# Antibody Fv edits at the interface with a bacterial DUF968 protein

Target, a bacterial DUF968 domain-containing protein: MRKADKSHMNRIAEIGCILCDHLGYGRTPAHLHHIREGQGMSQRASNFLVVPLCPEHHQGNSGVHGLGEKGFYTRYKLSELDLLAMTIEKLYDNIR

Starting antibody Fv: VH: EVQLQESGPSLVKPSQTLSLTCSVTGVSITFKKGNWIRKFPGNKFEYMGYINFREDTNYNPSLKSRISFTRDTSKNQFYLKLNSVTTEDTATYYCAIKIPNIWGAGTTVTVSS VL: DVVMTQSPVSLPVSLGDQASISCRSSQSLLDSYGEILLHWFLQKPGQSPKLLIYKASNRYSGVPDRFSGSGSGTDFTFKISRVEAEDLGVYFCFQELQLPLTFGGGTKLEIK

Computed backbone of the complex, before any changes:
């Protein structure tokens, strides 16, 4: 893993769960989820294609893995690419 | 910090169109859903609906043909139009981007001859 | 629409008392993933609503631990263990399971 990858992933983790933030639940501790939406290839994609999700929204029944792509969209009206875009926007908001 | 401010007329005559603006500061609305809620005298809230970042809309059926929402990301604003108002539309109108959490302080609109 | 019934309408208390507010829904607020989409907020005159409890029992960040929520299905309770002057205002429950979102009628917490 490159130094830039580790640095990026650490900065993303510090945001906290992007979905909790979106839902208005405040900042919660997060793990990193590699995006798989639209590609089916998240593990061979960049370590920059990560979003921060709490355990519940990552692996839980109401999360990306528990619901699957369609279930997640039905419940939240958000895709993984939407979450990625929101995460990137949040990084730039934190710099301001 | 994130702030929402509703603005528009405080008095509207019956049969006219009510137009309100929700101005958002402290966060971009690019990926935010804009919600509109009103509170009648007597502490009765009514959810009016939303417009999401893809501009899909959901309207409370009680208001369906009278209401429309729009948004302008470049101005960081959401908009409400409510047609053909009556005295029963007298309420405090709120916008929100994170229900249950982030709402404006509201603007009171009176519909009266 | 999901009907939300909140009681009491007015709750006079002395400072330091426990306060308890009830909210009942016309149908279960438990979704198919085990989450209860019932929330509690406080509104003071001229101010924005402020979230206190989300998903029935989770305290929002920064909310004092004297505030709590409980319940499942259709019956929900909000409690303040020791009322302080800053707690006065109107408390509301609301459901996020179905559109349109619907709200309880409010409970005014006031000093007697």
């Amino acid at each position: 893993m490159r130094k830039a990858d580790k640095s990026h992933m650490n900065r993303i983790a510090e945001i906290g769960c992007i979905l909790c933030d979106h839902l208005g639940y405040g900042r919660t501790p997060a793990h990193l989820h590699h995006i798989r939406e639209g590609q089916g290839m998240s593990q061979r994609a960049s370590n920059f294609l990560v979003v921060p999700l709490c355990p519940e929204h990552h692996q839980g029944n109401s999360g990306v893995h528990g619901l699957g792509e369609k279930g997640f969209y039905t419940r939240y009206k958000l895709s993984e690419l939407d979450l990625l875009a929101m995460t990137i926007e949040k990084l730039y908001d934190n710099i301001r | 910090e994130v702030q929402l401010q509703e603005s528009g007329p405080s008095l509207v005559k019956p049969s006219q169109t009510l137009s309100l603006t929700c101005s958002v500061t402290g966060v971009s609305i690019t990926f935010k859903k804009g919600n509109w809620i009103r509170k009648f005298p007597g502490n009765k809230f009514e959810y009016m609906g939303y417009i999401n970042f893809r501009e899909d809309t959901n309207y409370n059926p009680s208001l369906k043909s009278r209401i429309s929402f729009t948004r302008d990301t470049s101005k960081n604003q959401f908009y409400l139009k409510l047609n053909s108002v009556t005295t029963e539309d007298t309420a405090t109108y709120y916008c929100a981007i994170k229900i249950p959490n982030i709402w404006g302080a509201g603007t009171t609109v009176t519909v009266s001859s | 629409d999901v009907v939300m019934t909140q009681s009491p309408v007015s709750l006079p208390v002395s400072l330091g008392d426990q306060a308890s507010i009830s909210c009942r829904s016309s149908q279960s607020l438990l979704d198919s993933y085990g989450e209860i989409l019932l929330h509690w907020f406080l509104q003071k005159p001229g101010q924005s609503p402020k979230l206190l409890i989300y998903k029935a029992s989770n305290r929002y960040s920064g909310v004092p631990d004297r505030f709590s929520g409980s319940g499942s299905g259709t019956d929900f309770t909000f409690k303040i263990s020791r009322v302080e002057a800053e707690d006065l205002g109107v408390y509301f429950c609301f459901q996020e399971l179905q559109l349109p979102l619907t709200f309880g009628g409010g409970t005014k917490l006031e000093i007697k």

The site combined a loop at target G24–G26, a helical face running from target D82 to K90, and a patch around target E56, S62 and R75. The binder's heavy chain covered the helical face, its light chain covered the patch, and the two met around target Y25.

Binder residues are marked heavy or light and numbered sequentially along each chain. All binding outcomes were computed from predicted structures, and nothing was measured. Each variant was built on the working design, the best one up to that point.

## The helical face and its neighbours

Heavy F31L, heavy N52D and light K55R together were predicted to favor complex formation. The leucine lay against target A85, M86 and E89 as the phenylalanine had, suggesting that this surface needed no aromatic ring. Heavy position 52 had no lasting contact before or after. Light R55 stayed against target Y25 but lacked the lysine's salt bridge to target E56.

Elsewhere, heavy K98 gained packing against target D21, and heavy R54 lost its hydrogen bond to target Y73. These shifts did not clearly explain the gain. All three edits entered the working design.

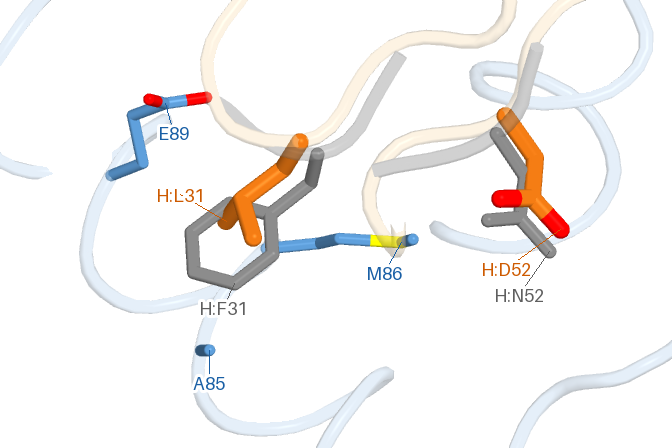
Heavy F31L and N52D with target A85, M86 and E89, showing old side chains in gray, new ones in orange and target residues in blue. Here and below, any dashes link polar atoms that lie close in one sampled model; the text counts only contacts that most of the models share.

With heavy L31F, heavy F53Y and light Y54F introduced, predicted affinity fell sharply, and the binder could not be placed reliably. Heavy F53 had rested on target L78 and D82, and light Y54 on target Y25. Heavy L31F merely restored the starting residue, so the hydroxyl added to one ring or removed from the other was the likelier cause.

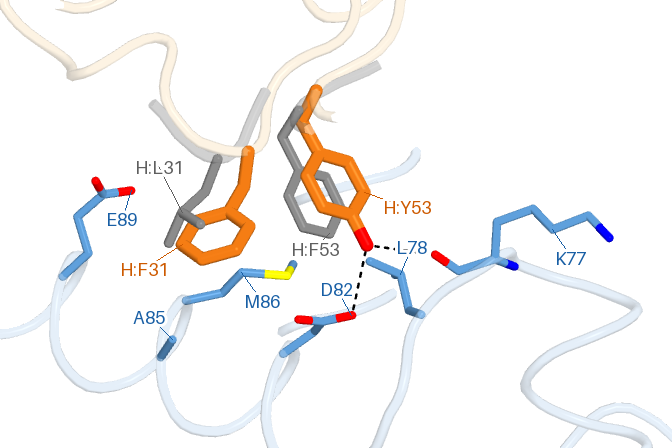
Heavy L31F and F53Y with target K77, L78, D82, A85, M86 and E89.

The variant with heavy G26R, R54M and N101L was modelled as far looser than the working design, with no dependable binding position. Heavy R54 had packed against target Y73, hydrogen-bonded to the backbone of K77 and paired with D82. Heavy N101 had hydrogen-bonded to the backbone of target G24, while heavy G26 had no regular partner. Methionine and leucine side chains cannot reproduce those polar links, which may explain the loss.

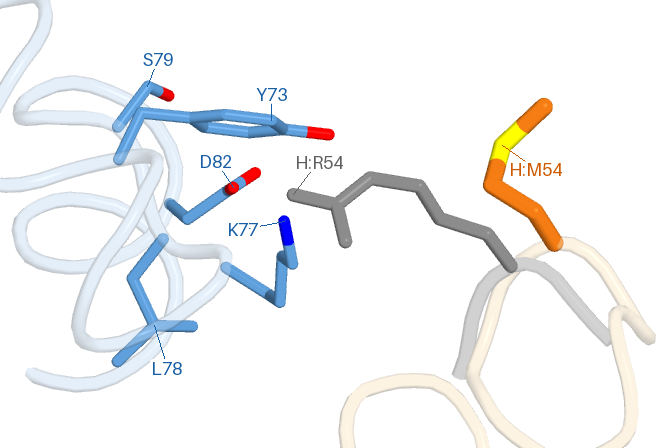
Heavy R54M overlaid on the earlier design's pose, with target Y73, K77, L78, S79 and D82.

## Light CDR-L1 and the patch around target R75

For heavy S28T, light Y33E and light H39F, computed binding deteriorated greatly, and the arrangement of the complex became uncertain. Light Y33 had spread across target N61, S62, L67 and R75, light H39 had met target Y25, and heavy S28 had only grazed target E89. Glutamate can pair with arginine, but probably could not replace the broad face of a tyrosine ring.

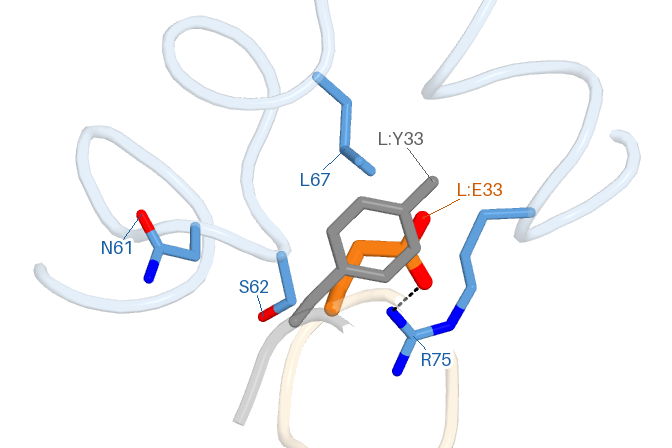
Light Y33E with target N61, S62, L67 and R75.

Heavy N101Q, light Y33N and light R55M were predicted to strongly disfavor complex formation, and no convincing complex emerged. The light Y33 ring was again removed, the side chain bonded to target G24 was lengthened, and a positive charge beside target Y25 was lost. Any of these could have contributed.

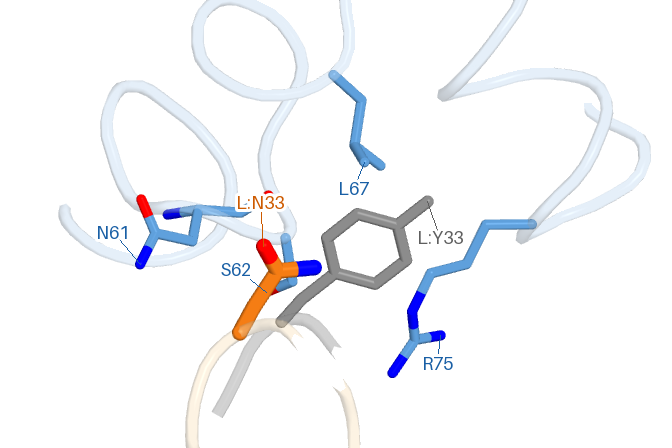
Light Y33N overlaid on the earlier design's pose, with target N61, S62, L67 and R75.

With heavy D52N, heavy R54N and light E35D introduced, expected affinity dropped steeply, leaving the binder's placement unresolved. Asparagine is neutral and much shorter than arginine, so it could not keep the salt bridge from heavy position 54 to target D82. Light E35D shortened a side chain that had hydrogen-bonded to target S62, and heavy D52N was a reversion at a position without stable contacts.

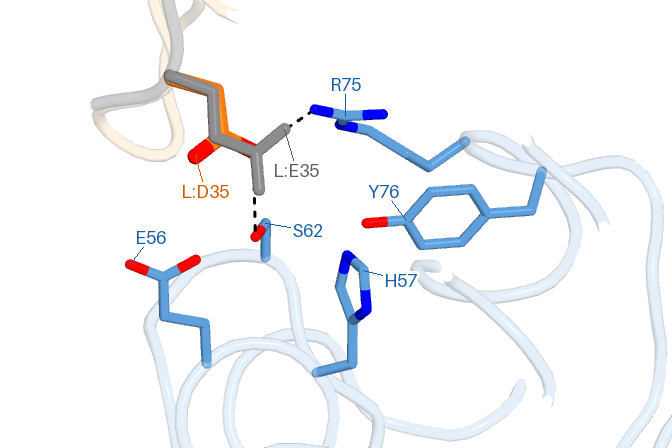
Light E35D with target E56, H57, S62, R75 and Y76.

## Heavy CDR-H2 and the loop around target Y25

Heavy K32R, heavy R54F and light Y54I gave a variant modelled as much looser than the working design, without a trustworthy bound structure. Heavy K32 had formed a salt bridge with target E89, and arginine preserved that charge. The other edits removed the charge facing target D82 and a ring against target Y25, making them the more plausible causes.

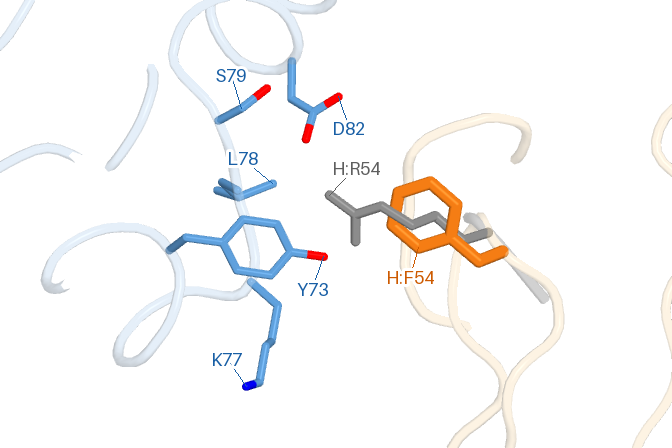
Heavy R54F overlaid on the earlier design's pose, with target Y73, K77, L78, S79 and D82.

For heavy S28K, heavy N101R and light Y54F, predicted binding deteriorated relative to the working design. Light F54 still lay against target Y25, and heavy K28 only brushed target E89, as the serine had. Heavy R101 stayed against target G24 but lost the backbone hydrogen bond, suggesting that the short amide of asparagine suited this loop better.

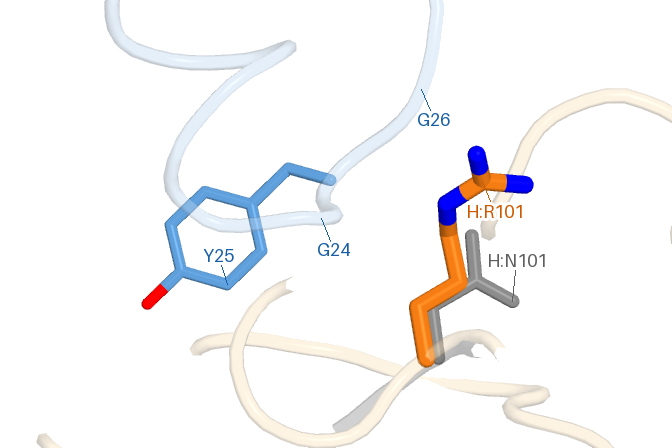
Heavy N101R with target G24, Y25 and G26.

Heavy F53S, light R55Y and light Y60W were expected to weigh heavily against complex formation, and the binder found no clear position. Serine removed the ring that had covered target L78 and D82. The light edits put bulkier groups beside target Y25 and G26, so both lost packing and crowding were possible.

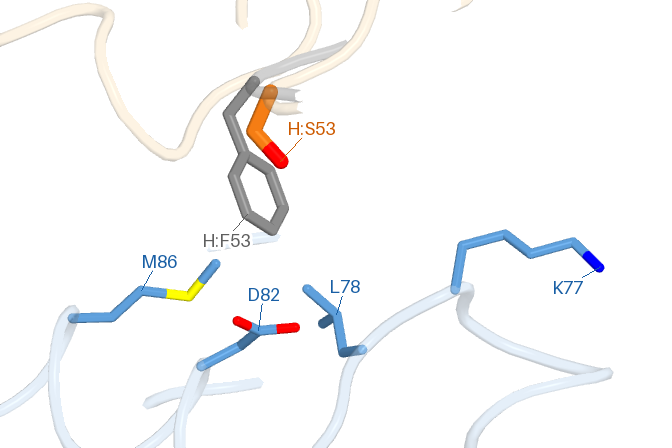
Heavy F53S overlaid on the earlier design's pose, with target K77, L78, D82 and M86.

With heavy K33D and light E96Q introduced, predicted affinity rose. Heavy K33 had made no consistent contact, whereas the aspartate just reached target H22. Light position 96 skimmed target Y25 before and after. Heavy F53 gained packing against target M86, while light H39 lost its packing against target Y25 and light Y60 against target G26. Altered charge at the edge of the interface may have helped, but the contacts did not settle the cause. Both edits were carried forward.

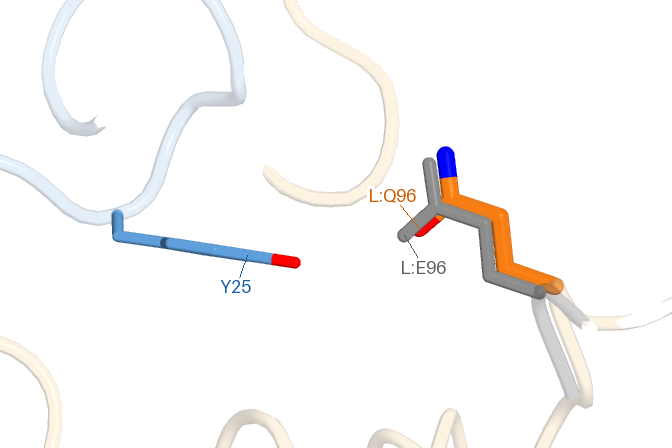
Light E96Q with target Y25.

The combination of heavy N101D, light Y54I and light R55Y was modelled as far looser than the working design, with no reliable docking. Both light residues had pressed against target Y25, so its surroundings were substantially reshaped. Aspartate also lacks asparagine's hydrogen-bond donor, which heavy N101 may have needed at the backbone of target G24.

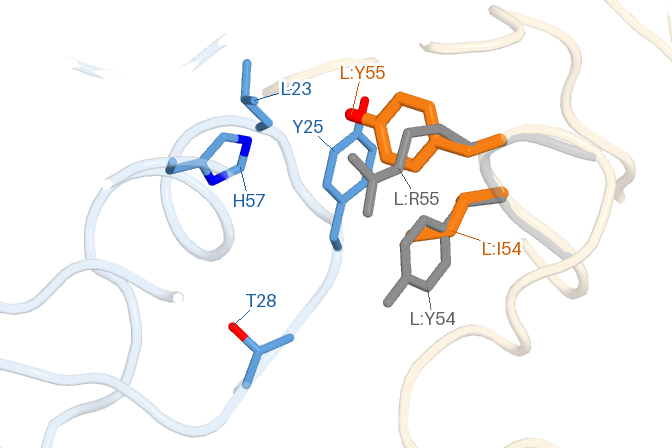
Light R55Y and Y54I overlaid on the earlier design's pose, with target L23, Y25, T28 and H57.

## The flanks at target R75 and D82

For heavy R54D, light Y33M and light R55F, computed binding worsened greatly, and the bound geometry was uncertain. Heavy R54D put a negative charge where arginine had paired with target D82, probably turning attraction into repulsion. The variant also gave up the ring against target S62, L67 and R75, along with the arginine beside target Y25.

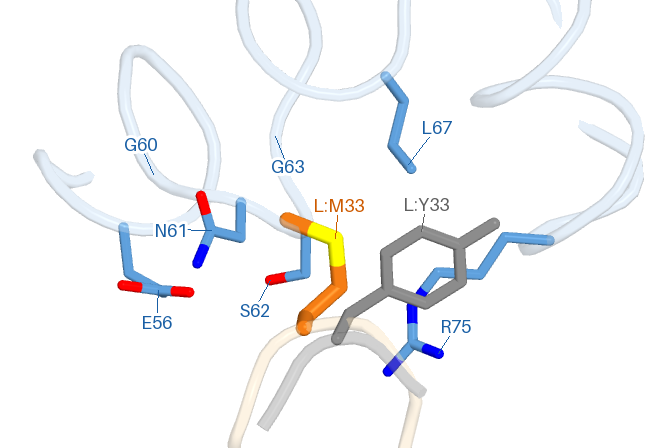
Light Y33M overlaid on the earlier design's pose, with target residues including N61, S62, L67 and R75.

Heavy L31M and light E35M were predicted to disfavor complex formation. Heavy M31 kept target A85 and M86 but traded E89 for D82. Light M35 lost the hydrogen bond to target S62 and the salt bridge to R75, making only glancing contact with these and Y76. Removing the acid ended a like-charge approach to target E56, but the lost polar bonds may have mattered more.

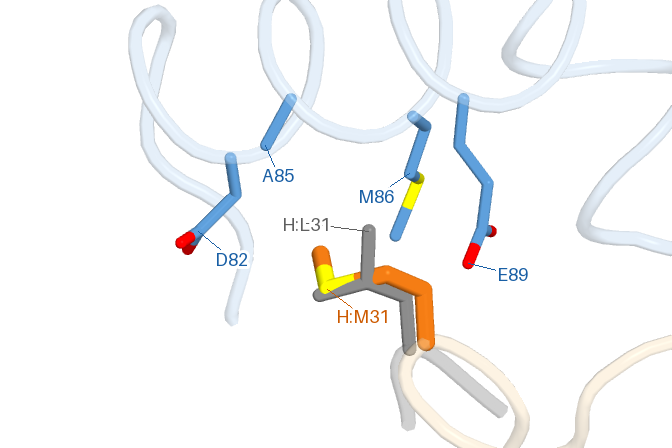
Heavy L31M with target D82, A85, M86 and E89.

With light S32K, E35D and L37F introduced, modelled affinity rose. Light D35 kept the hydrogen bond to target S62 and the salt bridge to R75, and remained near E56. Light L37 had faintly touched target Y25, whereas the phenylalanine faintly touched R75. Light position 32 had no persistent partner either way.

These small changes left the gain unexplained, and all three edits joined the working design. Since light D35 was tolerated here, heavy R54N became the stronger suspect in the earlier variant that contained both.

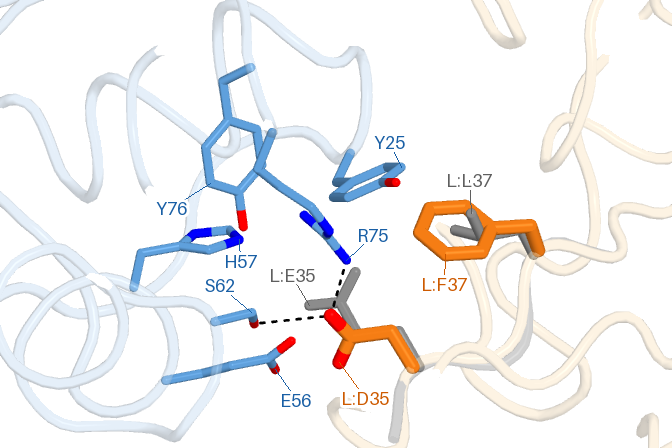
Light E35D and L37F with target Y25, E56, H57, S62, R75 and Y76.

Heavy T30A with light D31T was predicted to bind far more loosely than the working design, and no credible placement was found. Heavy T30 had been in only marginal contact with target E89, whereas light D31 had formed a salt bridge with target R75. Losing that charge pair was the likelier cause, although neither edit was tried alone.

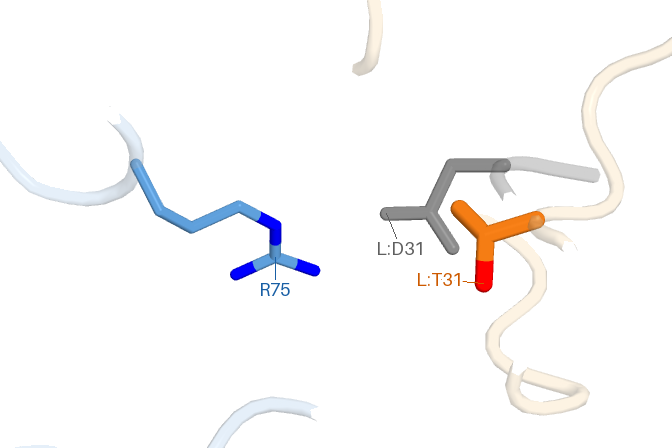
Light D31T overlaid on the earlier design's pose, with target R75.

## The whole interface

The best design carried heavy F31L, K33D and N52D with light S32K, E35D, L37F, K55R and E96Q. It was predicted to bind far better than the start, with a confidently modelled interface.

Final sequence: VH: EVQLQESGPSLVKPSQTLSLTCSVTGVSITLKDGNWIRKFPGNKFEYMGYIDFREDTNYNPSLKSRISFTRDTSKNQFYLKLNSVTTEDTATYYCAIKIPNIWGAGTTVTVSS VL: DVVMTQSPVSLPVSLGDQASISCRSSQSLLDKYGDIFLHWFLQKPGQSPKLLIYRASNRYSGVPDRFSGSGSGTDFTFKISRVEAEDLGVYFCFQQLQLPLTFGGGTKLEIK

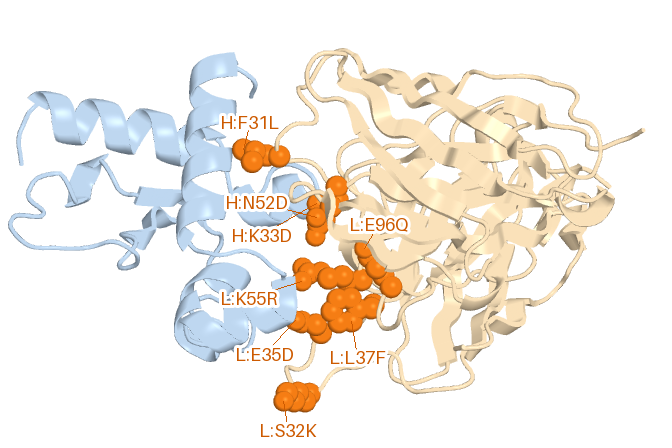
The final complex, with the target in pale blue, the binder in pale orange and side chains that differ from the start as orange spheres.

Because edits always came in groups, preferences at single positions remained inferences. Along the helical face, the predictions favored leucine at heavy 31 and phenylalanine at heavy 53 around target M86. Basic side chains met the target's acids: heavy K32 with E89, heavy R54 with D82 and the unedited heavy K98 with D21.

At the central loop, they favored asparagine at heavy 101 for the backbone of target G24. Light Y54, R55 and Y60 surrounded target Y25, with light R55 also pairing with target E56 in the final complex. Target R75 was best served by an aromatic ring at light 33 between acids at light 31 and 35.

The changes to avoid were replacing heavy F53, R54 or N101, removing the light Y33 ring, putting a neutral residue at light 55, and neutralizing either acid beside target R75. Every variant containing one of these was predicted to bind worse.